Substitutions at the interface between an antibody Fv and Veg protein

The surface of the Bacillota Veg protein covered by this antibody Fv centred on a β-strand, together with the loop leading into it and a neighbouring patch of largely hydrophobic side chains. All structures, and the direction of every change in binding, were computed predictions that were not checked by experiment.

The target sequence was: MPDYNAIGEIKDSLEQCVGKKIKLKANGGRKKVIEKEGILENTYPSLFIIRVDESSFSQRFTFNYADVLTKTVELTLIDDKQWNLAAK

The starting design was: VH: EVQLVESGGGVVQPGRSLRLSCAASGFDFKLFNMHWVRQAPGKGLEWVAVIFFGDEIKYYADSVKGRFTISRDNSKSTLYLQMNNLRAEDTAVYYCARDLNAYPGGATQITYRFEYWGQGTLVTVSS VL: QSVLTQPPSVSAAPGQKVTISCSGSSSNFGGSGFSWYQQLPGTAPKLLIYDDSERPSGIPDRFSGSKSGTSATLGITGLQTGDEADYYCGTLDSSGFQMVFGGGTKLTVL

The two are predicted to dock like this:
Amino acid sequence: MPDYNAIGEIKDSLEQCVGKKIKLKANGGRKKVIEKEGILENTYPSLFIIRVDESSFSQRFTFNYADVLTKTVELTLIDDKQWNLAAK
Amino acid sequence: EVQLVESGGGVVQPGRSLRLSCAASGFDFKLFNMHWVRQAPGKGLEWVAVIFFGDEIKYYADSVKGRFTISRDNSKSTLYLQMNNLRAEDTAVYYCARDLNAYPGGATQITYRFEYWGQGTLVTVSS
Amino acid sequence: QSVLTQPPSVSAAPGQKVTISCSGSSSNFGGSGFSWYQQLPGTAPKLLIYDDSERPSGIPDRFSGSKSGTSATLGITGLQTGDEADYYCGTLDSSGFQMVFGGGTKLTVL
């Protein structure tokens, strides 16, 4: 059972990183793997948004915090090594 | 069966306000992103706003931003659109629309796919 | 006012085939799938195609969709008089969160 503390810690960690560049690796549904660089645009109580800017358009992806716990999405700050919560 | 029923339309003068409602039934309302889409008489479709499941993520068309507020009451399975400072160009039939799927887990690119629509409510802004 | 361009009208006889185009540009659109909506006279729109080529349950396979670059195409085969309607394409604009529809195409079945 995921601990409410673990999800809360992931959320708190991500809130501190709003506006920063993130590398993501995620299942995009239908077995697609997404590897992209983007900006952690916003955090919300149940979801967070990563904006991926291409040359002429932007895409936005939504995730829930449990996806980070289960490694369904893996996040790395581009200026830092690895998120403490990404693998644990 | 999925049903969406809009109400609250009417004739109002420019600068006034209206609040639209959309009563939803036949699905687990709180799990779906919900939209307003409008259609001026004799014209095409124009997307107005979305509210995501969890009711905190909201996006608006540029033409209504700052004047319209989308909201939801999950306990009543009801979607709302508060329309302030109405203009003549806001005259339209306003449709409530449900997104295709319940909000999924996993990485999801934002996309909008309007699977179910209400029958609409007419708003006329006339001086 | 719509930046997705559709022909204003198309016509064909019952049993024939028709295609409806929807053209955008990479500077205004990209990265999102196209959807298509049928609006019968006096009714709300109905989803025909989503994610470029997928049909929701209950939509017959004589309706098809495809995408090439920033252009999408709706194909309708075996035309029936009940197909007479307005058809709209839609996709996200370059912001990635605003929906844009084409101006619509009136299909007449003669």
């Amino acid at each position: 059972m995921p601990d409410y503390n673990a999800i809360g810690e992931i959320k708190d960690s991500l809130e501190q990183c709003v506006g920063k560049k993130i590398k993501l690796k995620a299942n995009g549904g239908r077995k697609k793997v997404i590897e992209k660089e983007g900006i952690l645009e916003n955090t919300y109580p149940s979801l967070f948004i990563i904006r991926v800017d291409e040359s002429s358009f932007s895409q936005r992806f939504t995730f829930n915090y449990a996806d980070v716990l289960t490694k369904t999405v893996e996040l790395t700050l581009i200026d830092d090594k690895q998120w403490n919560l990404a693998a644990k | 069966e999925v049903q969406l029923v809009e109400s609250g339309g009417g004739v109002v003068q420019p600068g006034r306000s209206l609040r639209l409602s959309c009563a939803a039934s036949g699905f687990d309302f709180k799990l779906f992103n919900m939209h307003w889409v409008r259609q001026a008489p004799g014209k095409g479709l124009e997307w107005v706003a979305v509210i995501f499941f969890g009711d905190e993520i909201k996006y608006y068309a540029d033409s209504v931003k700052g004047r319209f507020t989308i909201s939801r009451d999950n306990s009543k399975s009801t979607l709302y659109l508060q329309m302030n400072n109405l203009r003549a160009e806001d005259t339209a039939v306003y449709y409530c629309a449900r997104d295709l799927n319940a909000y999924p887990g996993g990485a999801t690119q934002i996309t909008y796919r309007f699977e179910y629509w209400g029958q609409g409510t007419l708003v006329t802004v006339s001086s | 006012q719509s930046v997705l361009t559709q022909p204003p009208s198309v016509s064909a006889a019952p049993g024939q085939k028709v295609t409806i185009s929807c053209s955008g540009s990479s500077s205004n659109f990209g990265g999102s799938g196209f959807s298509w909506y049928q609006q019968l006279p006096g009714t709300a729109p109905k989803l025909l195609i989503y994610d470029d080529s997928e049909r929701p349950s209950g939509i017959p396979d004589r309706f098809s969709g495809s995408k090439s670059g920033t252009s999408a195409t709706l194909g309708i085969t075996g035309l029936q008089t009940g197909d007479e309607a307005d058809y709209y394409c839609g996709t996200l604009d370059s912001s990635g969160f605003q929906m844009v529809f084409g101006g619509g195409t009136k299909l007449t079945v003669l």

Residues are numbered sequentially along each chain, not by an antibody scheme. In the starting model, heavy-chain CDR-H3 paired with the target strand through backbone hydrogen bonds to Arg60 and Thr62, while CDR-H2 covered target Tyr44, Pro45, Leu47 and Ile49. The light-chain loops met the target from Ser56 to Arg60. Each candidate was made from, and compared with, the best design so far, termed the baseline.

Light-chain S26I replaced a CDR-L1 serine whose backbone formed a hydrogen bond to target Ser56. The substitution was predicted to be tolerated, with no advantage, and was not kept. The isoleucine only grazed Ser56 and the hydrogen bond disappeared, which suggested that this bond contributed little.

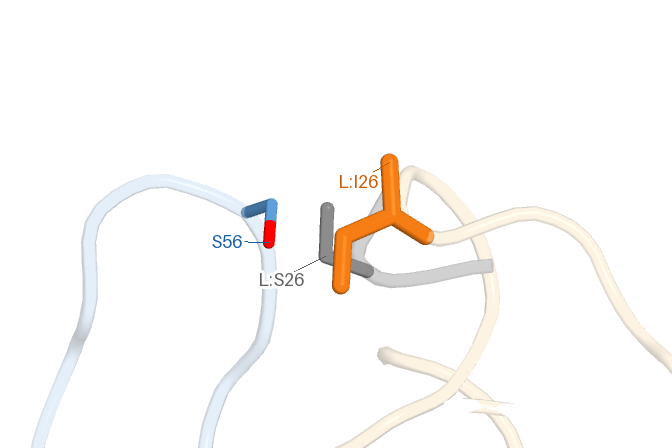
Light-chain S26I beside target Ser56, with the old side chain in gray, the new one in orange and the target residue in blue. These views use one predicted model apiece and draw its polar contacts as dashes; the discussion ignores those that don't recur across predictions.

Light-chain G30L added a side chain where glycine had made only marginal contact with target Phe57. Predicted binding was essentially unchanged, and the baseline stood. Leucine settled against the Phe57 ring, while light-chain Ser26 lost its hydrogen bond. The added hydrophobic contact apparently brought no net benefit.

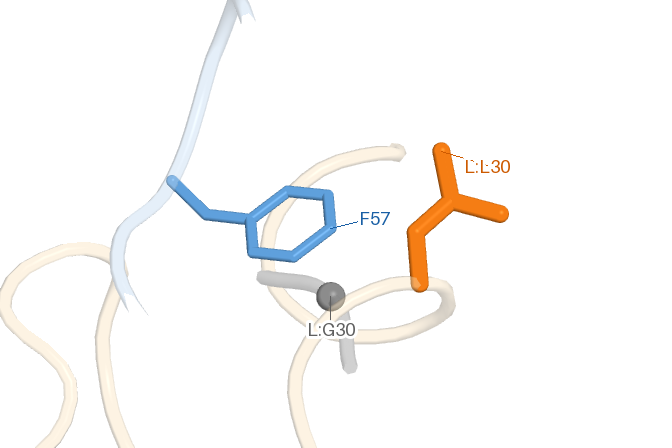
Light-chain G30L with target Phe57.

At the adjacent position, light-chain G31L altered a glycine whose backbone was hydrogen-bonded to target Gln59. This candidate was predicted to weaken binding and was set aside. Leucine reached target Phe57, but Gln59 lost both that bond and its contact with heavy-chain Gln109, and the light-chain Ser26 bond also went. A bulky side chain probably hindered the loop's close approach to the strand.

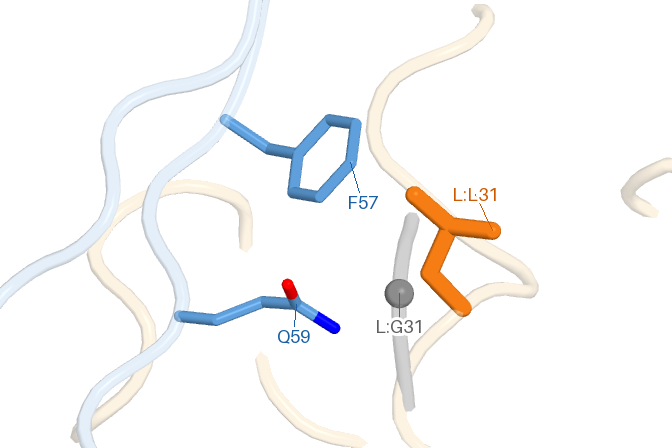
Light-chain G31L with target Phe57 and Gln59.

Heavy-chain Y103K exchanged a CDR-H3 tyrosine resting on target Leu47 for a flexible, charged lysine. It was predicted to be tolerated but did not displace the baseline. Lysine found no stable partner, and heavy-chain Glu56 lost contact with target Tyr44. The ring's contact with Leu47 therefore seemed dispensable.

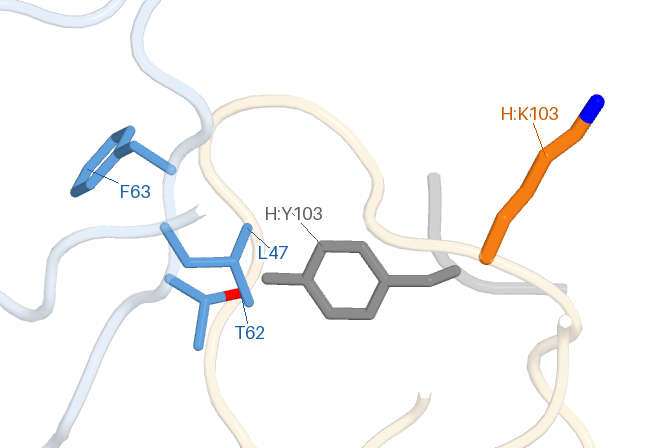
Heavy-chain Y103K with target Leu47, Thr62 and Phe63.

Heavy-chain Y103F removed only the hydroxyl from the same tyrosine next to target Leu47. The substitution was predicted to be damaging, and tyrosine stayed. Phenylalanine still lay against Leu47, and the only contact lost was the light-chain Ser26 bond, which other candidates had shed harmlessly. The contacts did not explain the result, although a preference for a polar tip would fit both tyrosine and lysine.

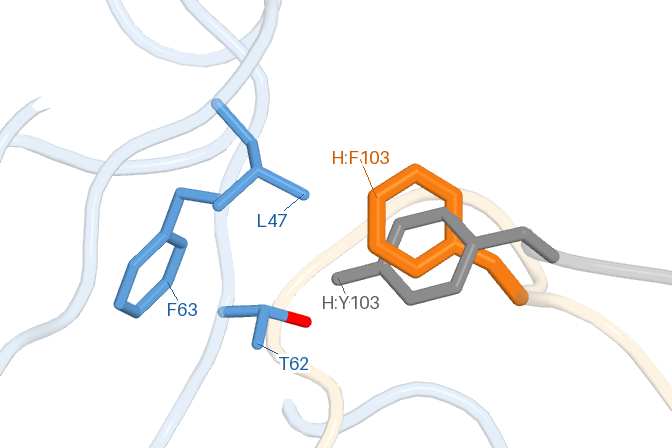
Heavy-chain Y103F with target Leu47, Thr62 and Phe63.

Light-chain G30M placed methionine at the glycine that skimmed target Phe57. The predicted effect on binding was neutral, leaving the baseline in place. Like leucine, methionine leaned on Phe57 while the light-chain Ser26 bond was lost, again implying room for a side chain but little reward for one.

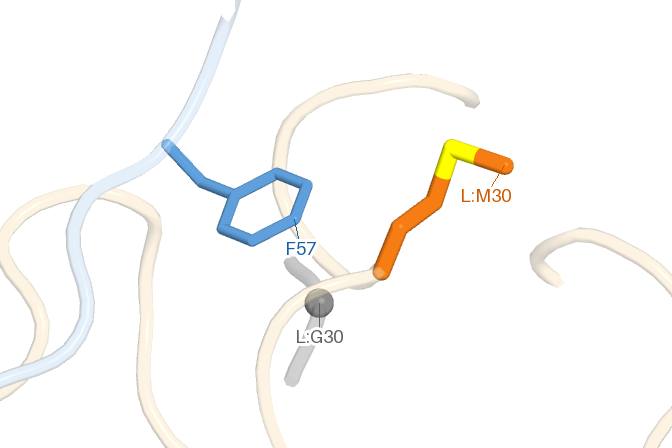
Light-chain G30M with target Phe57.

In CDR-L3, light-chain G96F introduced a ring at a glycine that lightly touched target Ser58 and Arg60. Binding was predicted to weaken, and the candidate was dropped. Phenylalanine made no persistent target contact. Nearby, light-chain Ser94 gained a backbone hydrogen bond to Arg60 but lost its backbone pairing with Ser58 and its contact with target Phe57; the light-chain Ser26 bond was lost too. Replacing glycine probably reshaped the loop at its neighbour's expense.

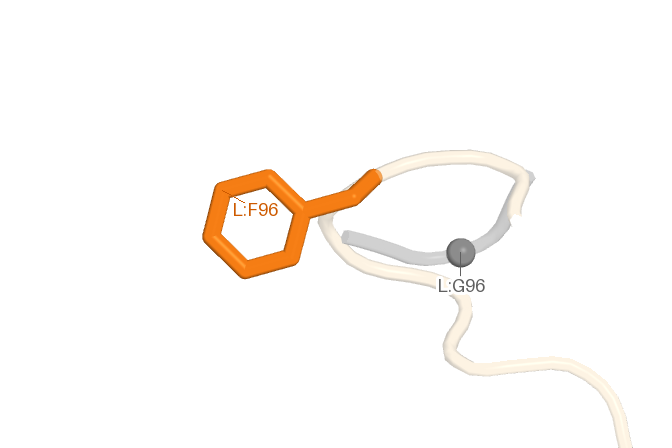
Light-chain G96F, with the old binder laid onto the new pose and no target residue close enough to be drawn.

Light-chain S94Y enlarged the serine that lay against target Phe57 and paired with the backbone of target Ser58. It was predicted to be severely damaging and was rejected. No reliable bound arrangement emerged, so new contacts could not be assigned. A plausible inference was that tyrosine could not fit where the two backbones came so close.

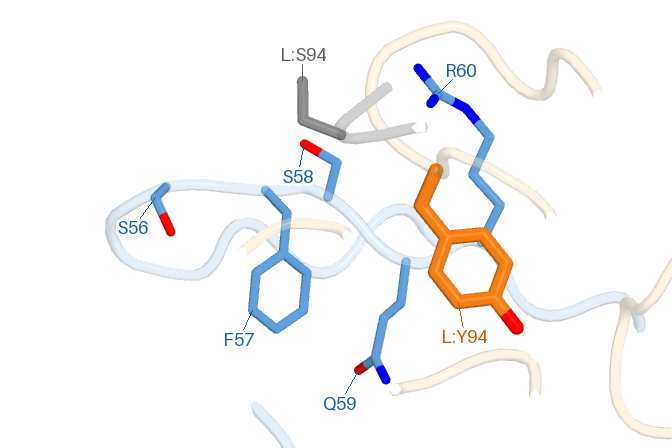
Light-chain S94Y laid onto the earlier design's pose, with target Ser56, Phe57, Ser58, Gln59 and Arg60.

Heavy-chain Y59E put an acid in place of a CDR-H2 tyrosine at the fringe of target Ile49 and Arg60. The substitution was predicted to weaken binding and was not retained. Glutamate formed no lasting contact, even with the oppositely charged Arg60. In CDR-H3, heavy-chain Tyr103, Gly106 and Gln109 lost their respective contacts with target Leu47, Asp67 and Gln59, suggesting that the tyrosine supported the interface indirectly.

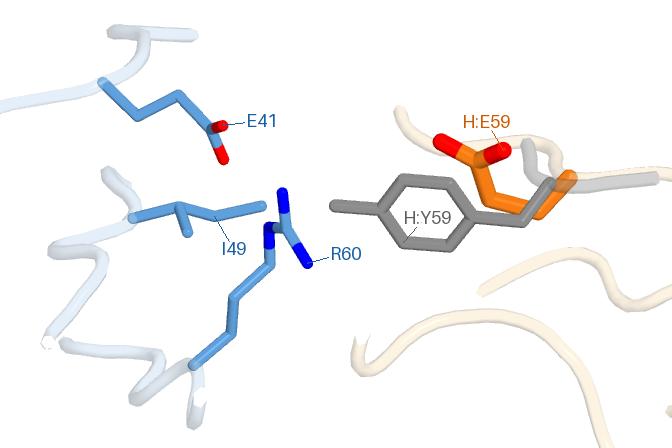
Heavy-chain Y59E with target Glu41, Ile49 and Arg60.

Light-chain G30I changed the glycine bordering target Phe57 to isoleucine. This was predicted to be damaging, so glycine remained. Isoleucine met Phe57 and the light-chain Ser26 bond was lost, just as with leucine and methionine, so the contacts did not account for the difference. Its branching next to the backbone may have strained the loop.

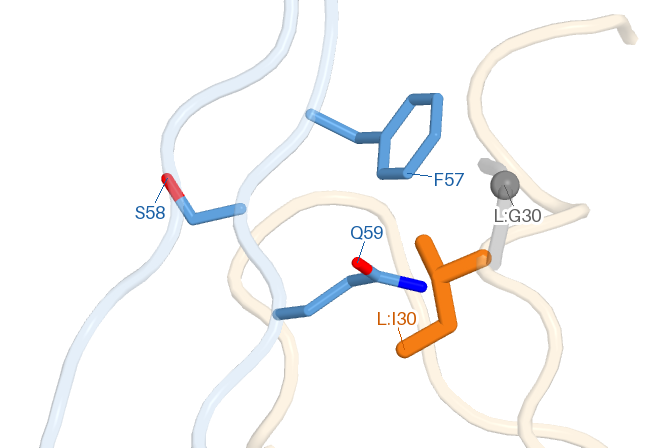
Light-chain G30I with target Phe57, Ser58 and Gln59.

Heavy-chain A107M lengthened a CDR-H3 alanine that sat against target Phe63. It was predicted to strengthen binding, and this candidate became the baseline. Methionine kept the Phe63 contact and extended to target Leu24 and Phe61. Its flexible, nonpolar side chain probably covered this hydrophobic cluster more fully, outweighing the loss of the heavy-chain Gly106 hydrogen bond to target Asp67 and the heavy-chain Gln109 contact with target Gln59.

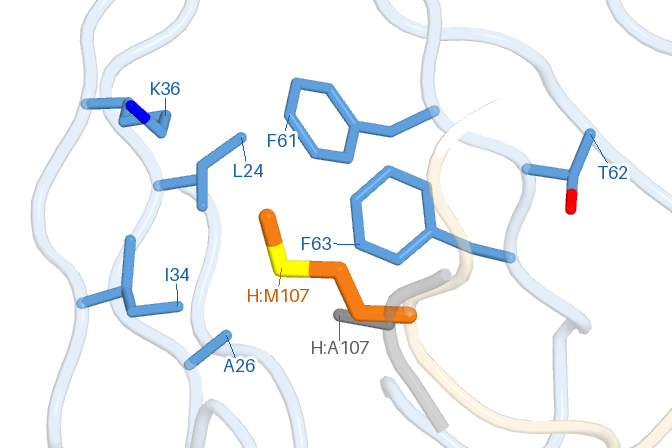
Heavy-chain A107M with target Leu24, Ala26, Ile34, Lys36, Phe61, Thr62 and Phe63.

On that background, light-chain G31D replaced the glycine whose backbone bonded to target Gln59. Weaker binding was predicted, and the substitution was discarded. Aspartate contacted target Phe57 and formed a hydrogen bond to Gln59, so the contacts offered no clear cause. Since leucine had also fared poorly, the position probably depended on glycine's small size or backbone freedom.

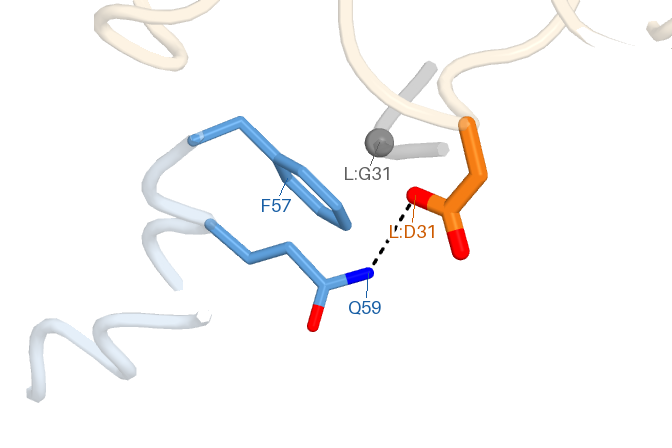
Light-chain G31D with target Phe57 and Gln59.

Heavy-chain Y59L substituted leucine for the tyrosine that brushed target Ile49 and Arg60. It was predicted to be damaging and was not adopted. Leucine held no consistent target contact, and heavy-chain Phe53 came away from target Leu47, although heavy-chain Gly106 regained its bond to target Asp67 and heavy-chain Met107 reached target Ile34. Neither an acidic nor an aliphatic residue had matched tyrosine, whose ring may have braced the surrounding loops.

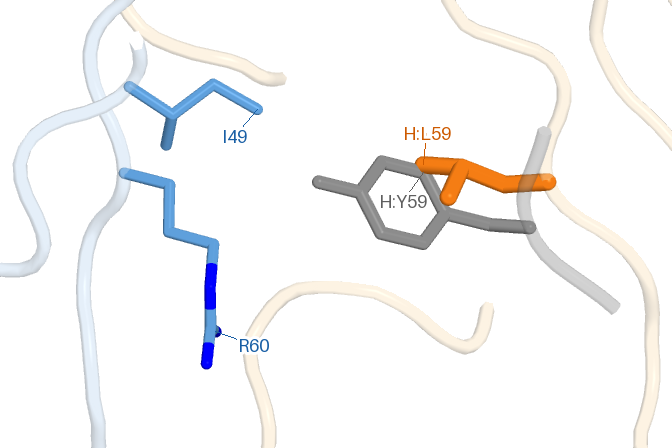
Heavy-chain Y59L with target Ile49 and Arg60.

Light-chain S95D introduced a negative charge at a serine whose backbone bonded to target Arg60. The substitution was predicted to be tolerated, and the baseline was unchanged. Aspartate preserved that bond without adding a salt bridge, which may explain why the side chain mattered little. Heavy-chain Gly106 and Met107 gained contacts with target Asp67 and Ile34, respectively, while heavy-chain Tyr103 lost its contact with target Leu47 and a hydrogen bond it made to target Thr62 in this baseline.

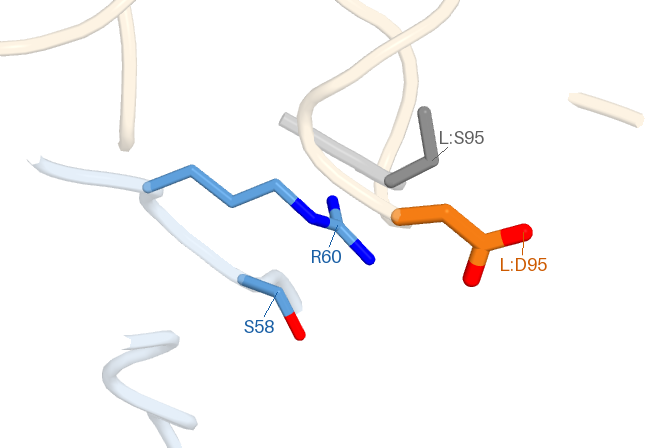
Light-chain S95D with target Ser58 and Arg60.

Light-chain F97P exchanged a phenylalanine lying against target Arg60 for proline. It was predicted to be advantageous and was carried forward. Proline maintained the Arg60 contact, while light-chain Ser94 gained close contact with target Ser58 and a backbone hydrogen bond to Arg60. Heavy-chain Tyr103 lost its contacts with target Leu47 and Thr62, and heavy-chain Met107 no longer reached target Leu24. Proline restricts the backbone and may have held CDR-L3 in a shape suited to the strand.

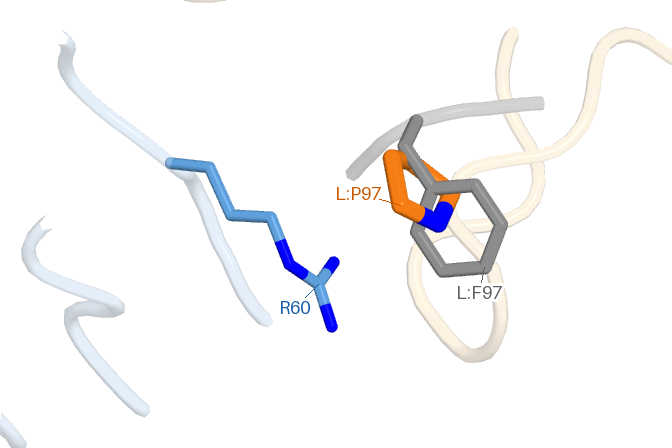
Light-chain F97P with target Arg60.

The best design overall combined heavy-chain A107M with light-chain F97P. It was predicted to be far better than the starting design, and its interface was modelled with confidence.

Its sequence was: VH: EVQLVESGGGVVQPGRSLRLSCAASGFDFKLFNMHWVRQAPGKGLEWVAVIFFGDEIKYYADSVKGRFTISRDNSKSTLYLQMNNLRAEDTAVYYCARDLNAYPGGMTQITYRFEYWGQGTLVTVSS VL: QSVLTQPPSVSAAPGQKVTISCSGSSSNFGGSGFSWYQQLPGTAPKLLIYDDSERPSGIPDRFSGSKSGTSATLGITGLQTGDEADYYCGTLDSSGPQMVFGGGTKLTVL

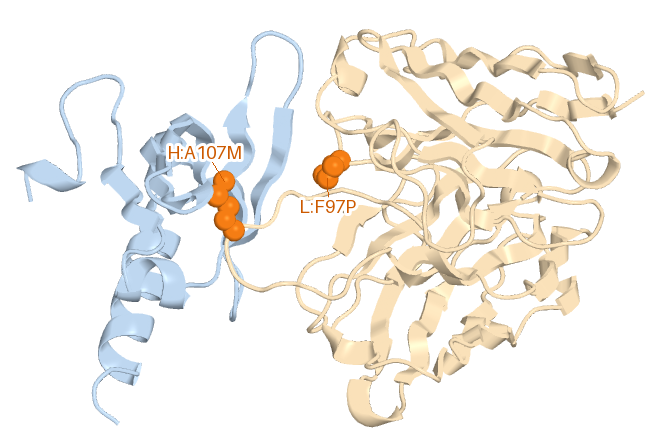
The whole final complex, with the target in pale blue, the binder in pale orange and the side chains changed by heavy-chain A107M and light-chain F97P as orange spheres.

Taken together, the predictions favored a binder that followed the target strand backbone to backbone, with heavy-chain Thr108 and Ile110 paired to target Thr62 and Arg60. Heavy-chain Phe53 and Ile57 supplied nonpolar cover around target Leu47, and heavy-chain Glu56 hydrogen-bonded to target Ser46, although none of these binder positions was varied. The gains came from a long, flexible hydrophobic side chain at heavy-chain position 107, facing target Phe61 and Phe63, and from proline at light-chain position 97, beside target Arg60.

The predictions also favored keeping light-chain Gly31, Ser94 and Gly96 small and retaining heavy-chain Tyr59. They gave no reward for extra hydrophobic contact with target Phe57, and they disfavored isoleucine at light-chain position 30, phenylalanine at heavy-chain position 103 and, most strongly, a bulky tyrosine at light-chain position 94.